Binding the ribosomal protein bS18 acetyltransferase

The chemical problem at this site is to cover aromatic and aliphatic side chains that lie among acidic ones. Burying nonpolar surface is generally favorable, but burying a carboxylate without a partner is costly, so a binder must match both shape and polarity. The target is the [ribosomal protein bS18]-alanine N-acetyltransferase from Eubacteriales, and the binder is a 69-residue minibinder that contacts it through two helices and nearby loops.

Target sequence: MSDRIRIVRSNDSHIDGIYEIEKSVFAVPWSKKALYEDIVENILSYYVTALSEKEKRVVGYGGMWLVQDEAHVTNIAVDKAFQGKGVGSAILEALIRKCEISGIRYMTLEVRESNYVAQRLYQKFGFKAEGIRKGYYSDNKKDAIIMWKYL

Starting binder sequence: QLSLLEALEAFVKFVKKQKGDERLSVGQVKIMKRVFRYFLESSGDDEFKEEFEELFEELDEIIEEMEEQ

Modelled complex:
């Protein structure tokens, strides 16, 4: 049976695996408690989990906060062993599909200027560094780029 | 679909649970406060104005605490 990556709506059974990705990918990871509270309890949010069927484990996750007709992507993270294999694209596609069926008109995110891989991924899916600035991101960090996608 | 008030209540509840020991950035909280203010002002609706302002005051207190760290 070939290895397949399944994207599913996140739930509490995924928290341990998501936390392991956080610790391995980020210098300052979200706590397991914070992940549980945003992923499981926060009704503002929508999160998905990427599962490897061959390895029987969480290999990525991503989510967003939904406010009116906007989605604010909070994070997309992929296990290092699975980077460069389309997992981030699959997660982003799932978030975009949720936005489309929910009537969301705008998606936005913040990405480090030095993170060229993520920037190219977002550009592939129609995010652009220029766009509507609604005053949310006034004098933000110099090393961050704000991207918008119109749906 | 959440109303704007319900969404702000959910966000404030989440942020209150994070303060003290959490890694939620003060920048993200400030951005979301501006998002909620934008939609509130864009609506032009004064319904629940007092409830909105109470929640924004709660956010302001949390932001001040986060900045003192």
């Amino acid at each position: 049976m070939s290895d397949r990556i399944r994207i599913v709506r996140s739930n509490d059974s995924h928290i341990d695996g998501i936390y392991e990705i956080e610790k391995s990918v980020f210098a300052v990871p979200w706590s397991k408690k914070a992940l549980y509270e945003d992923i499981v309890e926060n009704i503002l949010s929508y999160y998905v989990t990427a599962l490897s069927e061959k390895e029987k484990r969480v290999v990525g996750y991503g989510g967003m906060w939904l406010v009116q007709d906007e989605a604010h992507v909070t994070n997309i993270a992929v296990d290092k062993a699975f980077q460069g294999k389309g997992v981030g694209s699959a997660i982003l596609e799932a978030l975009i599909r949720k936005c489309e069926i929910s009537g969301i008109r705008y998606m936005t995110l913040e990405v480090r200027e030095s993170n060229y891989v993520a920037q190219r991924l977002y550009q592939k899916f129609g995010f652009k560094a220029e766009g509507i600035r609604k005053g949310y991101y006034s004098d933000n960090k110099k090393d961050a780029i704000i991207m918008w996608k119109y749906l | 679909q959440l109303s704007l008030l319900e969404a702000l209540e959910a966000f404030v509840k989440f942020v209150k649970k994070q303060k003290g020991d959490e890694r939620l950035s003060v920048g993200q909280v400030k951005i979301m406060k501006r998002v909620f203010r934008y939609f509130l002002e864009s609506s032009g609706d004064d319904e629940f104005k007092e409830e909105f302002e109470e929640l924004f005051e709660e956010l302001d207190e949390i932001i001040e605490e986060m900045e003192e760290q």

All structures and outcomes here are predicted by a model, and none comes from an experiment. In each round, a script makes substitutions in the baseline, meaning the best design so far. Substituted residues always belong to the binder, and the residues they touch belong to the target.

Round 1. Glu22Ile changes a loop residue with no steady target contact, and Phe36Leu shrinks a second-helix residue that rests on target Val67. The variant ranks far worse, and the baseline stays. The model cannot place it with confidence, so no new contacts explain the result, although leucine may cover Val67 less well than a ring does.

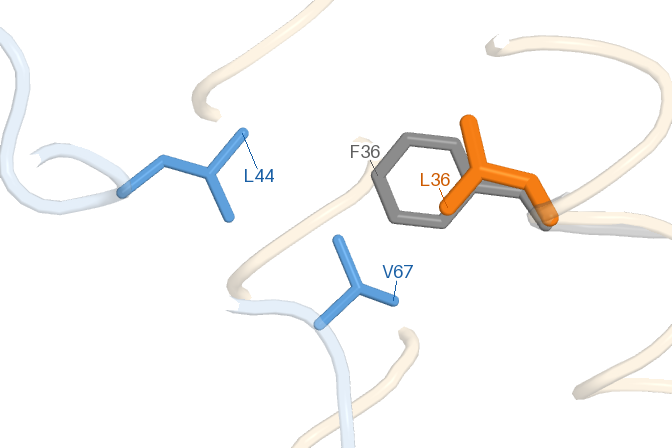
Phe36Leu, overlaid on the earlier pose near target Leu44 and Val67, with the old side chain gray, the new one orange and target residues blue. In every panel, a dashed line is a polar contact in that particular model; the discussion ignores those that don't recur across predictions.

Round 2. Lys17Pro, Tyr38Phe and Phe39Leu come together. In the first helix, Lys17 touches target Lys33 and Glu37 and pairs with Glu41; in the second, Tyr38 lies on target Tyr136, and Phe39 on Val67, Gln68 and Glu70. By the model, the variant is much less likely to bind, and it is dropped. No reliable pose emerges. Proline, which lacks a backbone NH, may disrupt the helix, but its effect is not isolated.

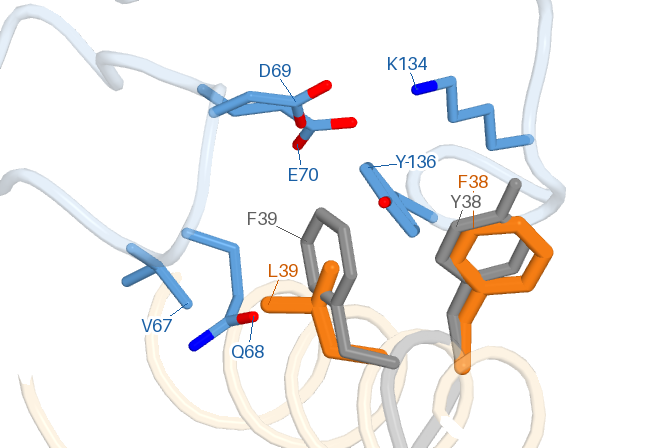
Phe39Leu and Tyr38Phe, overlaid on the earlier pose near target Val67, Gln68, Glu70 and Tyr136.

Round 3. Phe14Val removes a first-helix ring lying against target Trp30, Glu37, Asp38 and Asn42, while Ile31Ala trims a second-helix contact with target Tyr136 and Tyr137. The pair is computed to be strongly unfavorable and is discarded. The binder's position becomes uncertain, plausibly because both helices give up nonpolar surface at once.

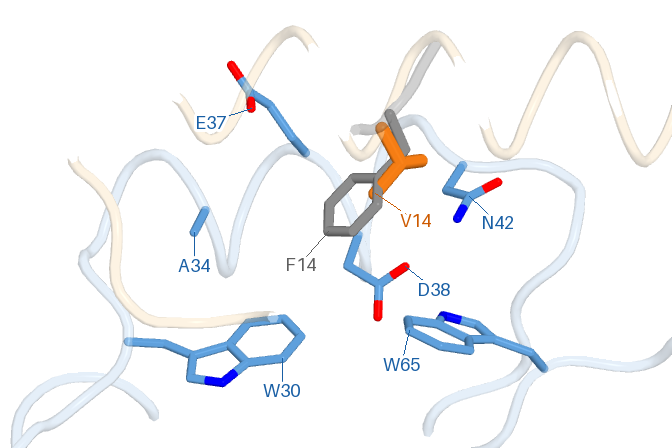
Phe14Val, overlaid on the earlier pose near target Trp30, Glu37, Asp38 and Asn42.

Round 4. Leu24Val shortens a loop residue that grazes target Trp65, and Phe36Val replaces the ring on target Val67. Together they are predicted to weaken binding greatly, so neither is kept. The model settles on no dependable arrangement. Valine has less reach than either original residue and suits helices poorly, which may matter at position 36.

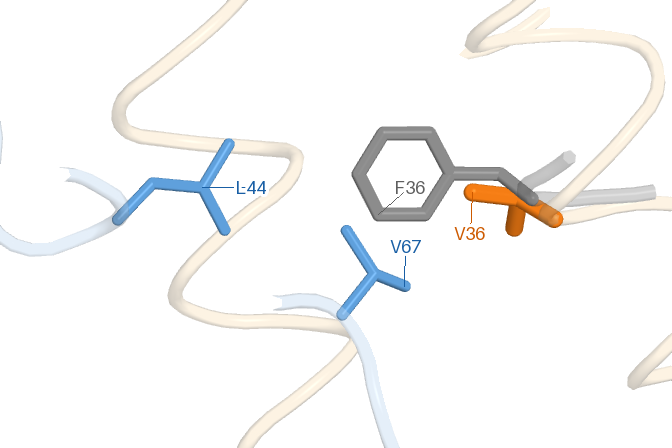
Phe36Val, overlaid on the earlier pose near target Leu44 and Val67.

Round 5. Leu2Phe enlarges an N-terminal residue touching target Ile43 and Leu44. It comes with Ile31Met, against target Tyr136 and Tyr137, and Phe36Leu, against target Val67. This combination ranks far below the baseline and is set aside, with no trustworthy pose to inspect. Loss of the Phe36 ring is a recurring suspect, though never tested alone.

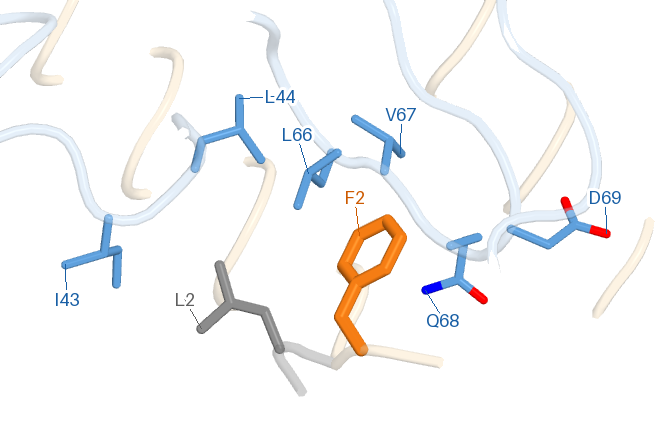
Leu2Phe, overlaid on the earlier pose near target Ile43, Leu44 and Gln68.

Round 6. Gln28Lys, Ile31Tyr and Tyr38Arg all fall in the second helix. Gln28 has no steady partner, Ile31 touches target Tyr136 and Tyr137, and Tyr38 touches Tyr136. The variant is more likely to bind, by the model, and becomes the baseline. Lys28 lies along target Trp65 and forms a salt bridge with Glu110, Tyr31 meets target His72 and Arg133, and Arg38 pairs with target Glu70. Binder Phe14 also gains target Trp65, while several contacts with Tyr136 disappear. Matching cations to carboxylates probably helps, but the three substitutions share the credit.

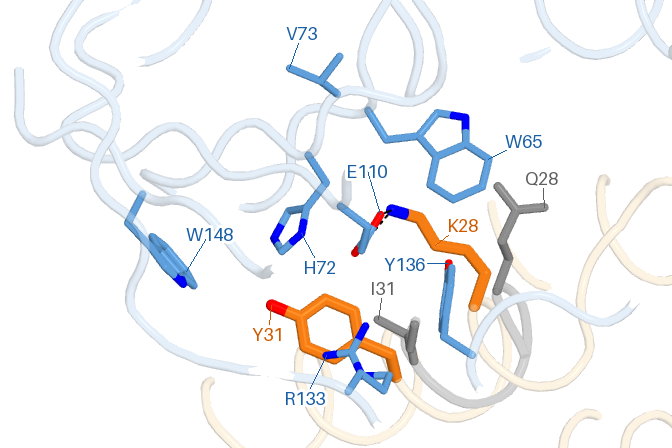
Ile31Tyr and Gln28Lys with target Trp65, His72, Glu110 and Arg133.

Round 7. Leu2Phe alters the contact with target Ile43 and Leu44, and Leu4Ile reshapes a first-helix residue on target Gln68. The computed effect is highly unfavorable, and the baseline holds. Phe2 keeps Ile43 and adds a backbone hydrogen bond to Gln68 but leaves Leu44; Ile4 still touches Gln68. Binder Lys17 and Asp21 lose hydrogen bonds farther away, suggesting a shift of the whole first helix.

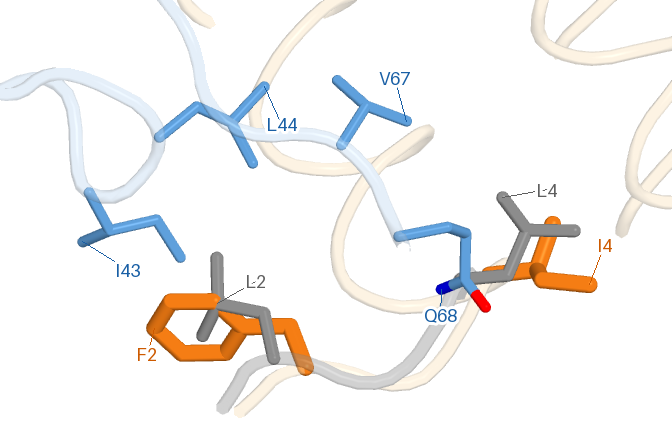
Leu2Phe and Leu4Ile with target Ile43, Leu44 and Gln68.

Round 8. Phe11Tyr and Phe39Tyr each add a hydroxyl. Phe11, in the first helix, sits on target Leu44 and Trp65, and Phe39 on target Val67, Gln68 and Glu70. The model makes binding much less likely, and both are rejected. Tyr11 loses Leu44, while Tyr39 hydrogen-bonds to target Asp69 but leaves Val67 and Glu70. Accommodating the hydroxyls may draw the rings off their nonpolar partners.

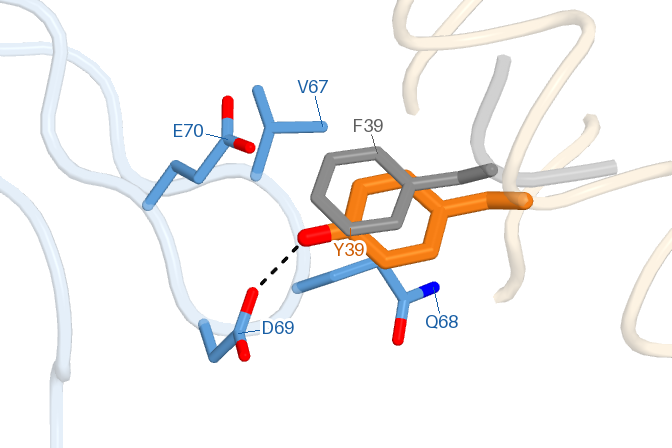
Phe39Tyr with target Val67, Gln68, Asp69 and Glu70.

Round 9. Met32His replaces a flexible second-helix side chain on target Trp65 and His72, and Arg38Asn replaces the partner of target Glu70. Predicted binding weakens sharply, leaving the baseline unchanged. The pose is too uncertain to interpret. On chemical grounds, asparagine cannot form the salt bridge, and histidine is more rigid and polar than methionine.

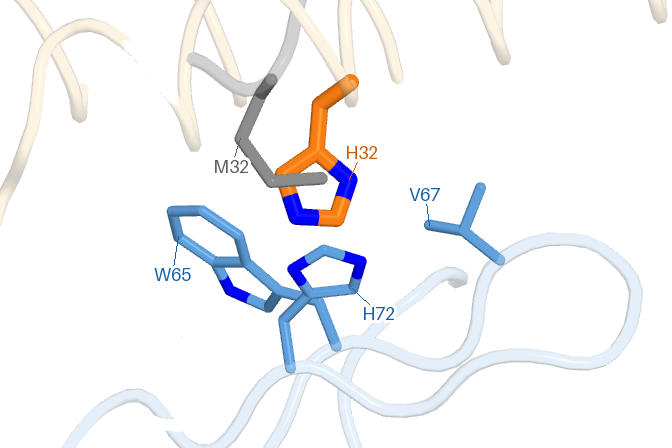
Met32His with target Trp65, Val67 and His72.

Round 10. Leu24Tyr and Met32Tyr put rings where leucine brushes target Trp65 and methionine lies on Trp65 and His72. The design ranks much worse and goes no further. Tyr24 reaches target Trp30 and Tyr32 keeps methionine's partners, but binder Lys28 loses Trp65, and binder Leu2 and Phe11 lose target Leu44. A ring at position 32 may crowd its neighbors.

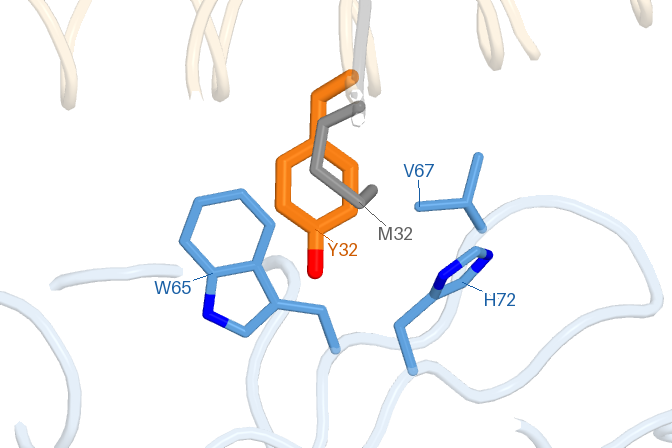
Met32Tyr with target Trp65, Val67 and His72.

Round 11. Ala7Phe enlarges a first-helix residue that just reaches target Leu44, and Arg34Leu removes a second-helix positive charge close to target Arg133. The pair is computed to be very unfavorable and is not retained. Phe7 gains Leu44 as binder Leu2 loses it, and Leu34 finds no steady partner. The new ring may simply displace existing packing, outweighing any relief of charge repulsion.

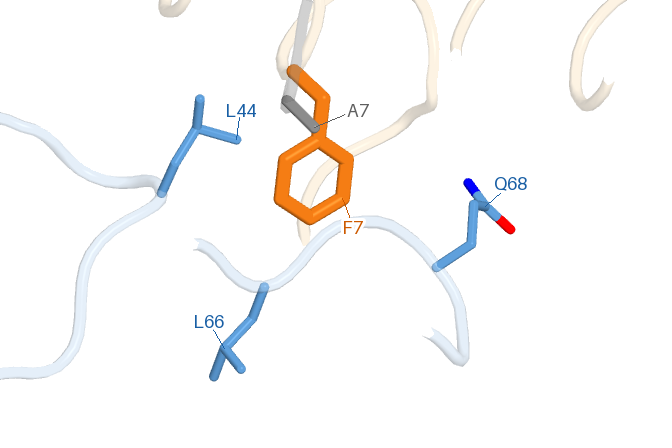
Ala7Phe with target Leu44, Leu66 and Gln68.

Round 12. Phe14Gly removes the side chain touching target Trp30, Glu37, Asp38, Asn42 and Trp65, while Leu24Met alters the light contact with Trp65. A large weakening of binding is predicted, so the baseline stands. Met24 settles on Trp65, but Gly14 holds no steady contact, and binder Gln18 loses its hydrogen bond to Glu37. Glycine probably leaves a cavity and loosens the helix.

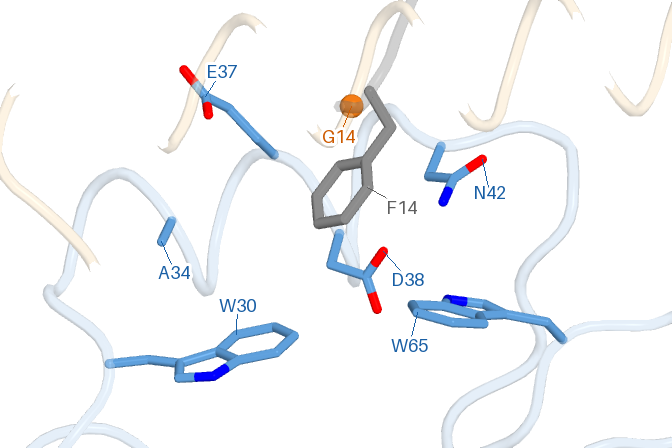
Phe14Gly with target Trp30, Glu37, Asp38, Asn42 and Trp65.

Round 13. Leu4Asn and Phe36Trp change the contacts with target Gln68 and Val67, respectively. Arg23Met changes a loop residue that hydrogen-bonds to the backbone of target Val28 and touches Pro29 and Trp30. The variant ranks far worse and is abandoned. Asn4 hydrogen-bonds to Gln68, Trp36 stays on Val67, and Met23 moves to target Trp30, Ala34 and Asp38. Binder Phe14 loses target Trp30 and Glu37, so a rearranged loop may be disturbing the first helix.

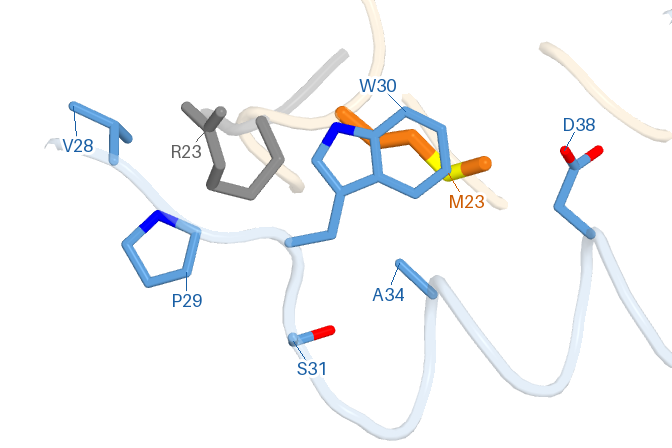
Arg23Met with target Val28, Pro29, Trp30, Ala34 and Asp38.

Round 14. Leu2Val acts on target Ile43 and Leu44, Ala10Ile on Ile43 from the first helix, and Val35Ser on target His72 from the second. Binding becomes far less likely, by the model, and none is adopted. Ile10 gains Leu44, but Val2 and binder Phe11 lose it, and Ser35 only skims His72 and target Glu70. The added bulk at position 10 apparently fails to replace the packing lost elsewhere.

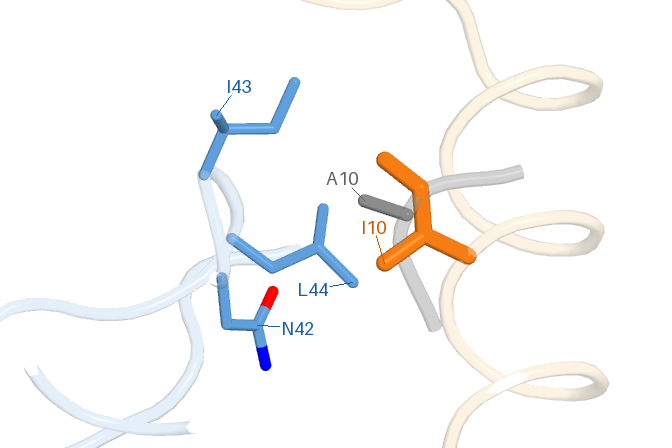
Ala10Ile with target Asn42, Ile43 and Leu44.

Round 15. Asp21Glu lengthens a loop residue that hydrogen-bonds to target Ser31, and Leu24Phe enlarges the one grazing target Trp65. The pair is predicted to strengthen binding, and both enter the baseline. Glu21 keeps the hydrogen bond and adds packing on target Trp30 and Ala34, while Phe24 lies on Trp30, which binder Phe14 gives up. Better coverage of this tryptophan by the loop is a plausible reason. Tyr24 reaches it too in round 10, so that contact alone is no guarantee.

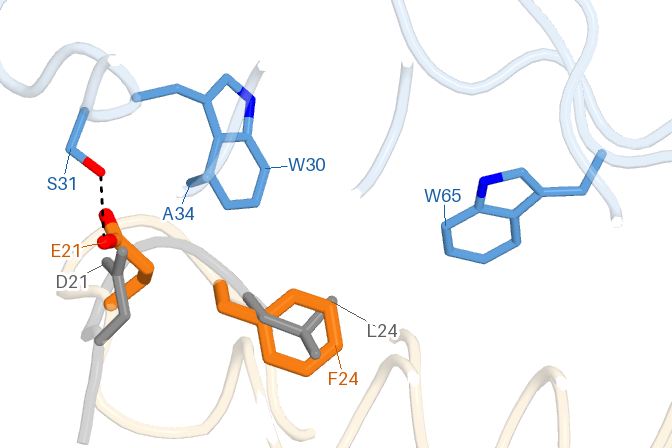
Asp21Glu and Leu24Phe with target Trp30, Ser31, Ala34 and Trp65.

Round 16. Phe11Trp enlarges the ring on target Leu44 and Trp65. Glu21Leu replaces the partner of target Trp30, Ser31 and Ala34, and Lys28Ile that of target Trp65, Glu110 and Tyr136. The set is computed to be strongly unfavorable and is dropped. Trp11 keeps its partners, but Leu21 has no steady contact and Ile28 retains only Trp65. Losing both a hydrogen bond and a salt bridge probably contributes.

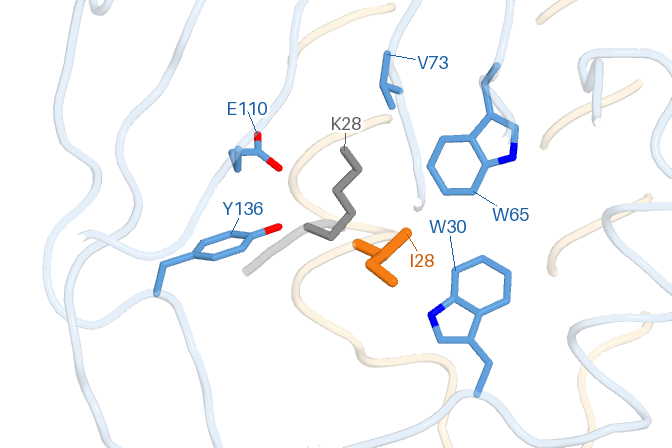
Lys28Ile with target Trp65, Glu110 and Tyr136.

Round 17. Ala7Arg, Phe14Met and Gln18Leu all lie in the first helix. Ala7 brushes target Leu44, Phe14 covers target Glu37, Asp38, Asn42 and Trp65, and Gln18 hydrogen-bonds to Glu37 and the backbone of target Ala34. The variant ranks worse, and the baseline remains. Arg7 gains Leu44 and a hydrogen bond to the target Leu66 backbone, Met14 keeps only Asn42 and Trp65, and Leu18 rests on target Trp30 and Ala34. The gains may partly offset the missing ring and amide.

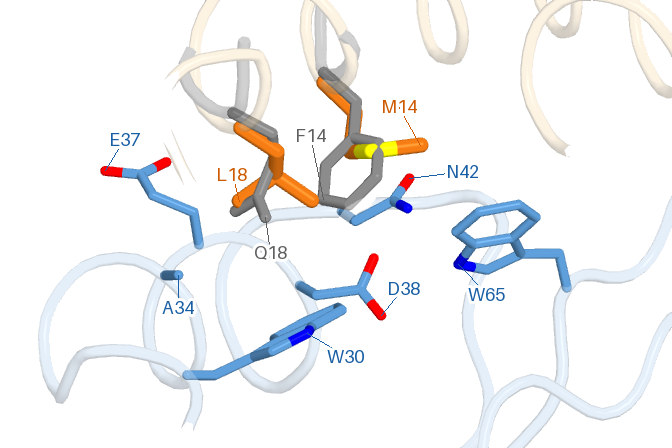
Phe14Met and Gln18Leu with target Trp30, Ala34, Glu37, Asn42 and Trp65.

Round 18. Ala7Ser adds a hydroxyl beside target Leu44, and Lys17Ala truncates a residue that touches target Glu37 and pairs with Glu41. The ranking is essentially unchanged, and the baseline is kept. Ser7 still only grazes Leu44, and Ala17 retains Glu37 without the salt bridge. That ion pair appears dispensable, perhaps because water competes well for its charges.

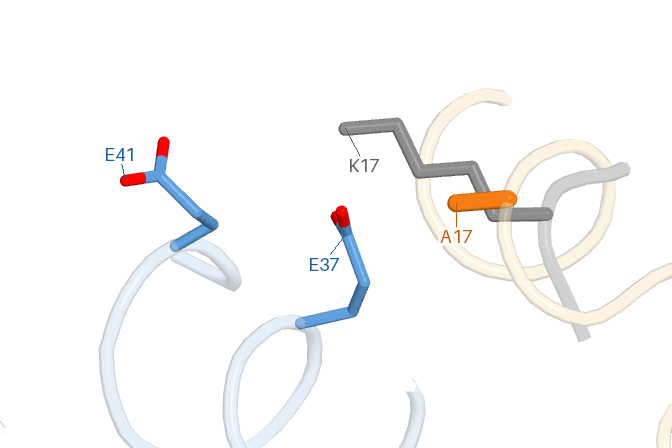
Lys17Ala with target Glu37 and Glu41.

Round 19. Phe36Leu shrinks the ring on target Val67, and Arg38Phe removes the charge paired with target Glu70. The design is much less likely to bind, by the model, and is discarded. Leu36 scarcely reaches Val67, Phe38 has no steady partner, and binder Phe24 loses target Trp30. The second helix seems to give up both packing and charge pairing for nothing in return.

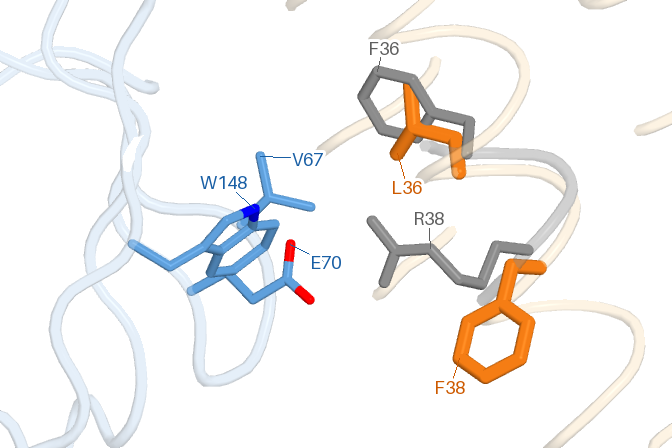
Phe36Leu and Arg38Phe with target Val67, Glu70 and Trp148.

The best design overall comes from round 15 and carries Asp21Glu, Leu24Phe, Gln28Lys, Ile31Tyr and Tyr38Arg. It ranks far better than the start, and the model is confident of its interface.

Final binder sequence: QLSLLEALEAFVKFVKKQKGEERFSVGKVKYMKRVFRRFLESSGDDEFKEEFEELFEELDEIIEEMEEQ

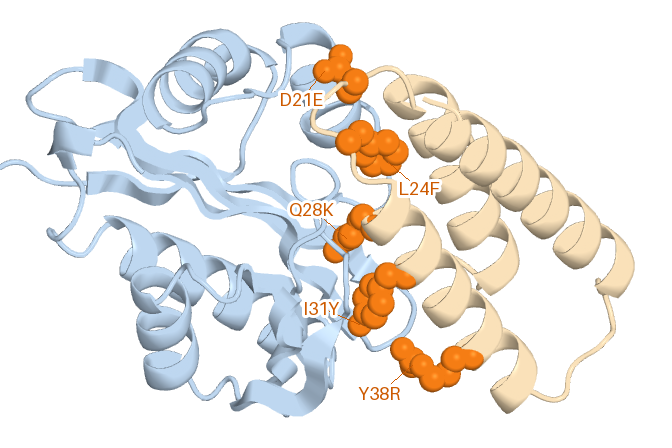
The whole final complex, with the target pale blue, the binder pale orange and side chains that differ from the start as orange spheres.

Because every round combines substitutions, preferences at single positions are inferences. The predictions favor a nonpolar core of binder Phe11 on target Leu44 and Trp65, Phe14 beside Trp65 and Asn42, and Phe36 and Phe39 on Val67. Flexible Met32 and compact Val35 cover target His72, while Leu2 and Leu4 meet target Ile43 and Gln68.

Around that core, the predictions favor long cations at binder positions 28 and 38, facing target Glu110 and Glu70, and tyrosine at 31, against target His72 and Arg133. They also favor binder Gln18 hydrogen-bonding to target Glu37, and a loop in which Glu21, Arg23 and Phe24 gather around target Trp30. Binder positions 7 and 17 tolerate serine and alanine.

The changes to avoid, by the model, are shrinking the core phenylalanines or exchanging them for tyrosine or tryptophan, putting rings at binder positions 2, 7 or 32, and removing the polar groups at 21, 28 or 38. A new contact seems to help only when the surrounding packing and charge pairing largely survive.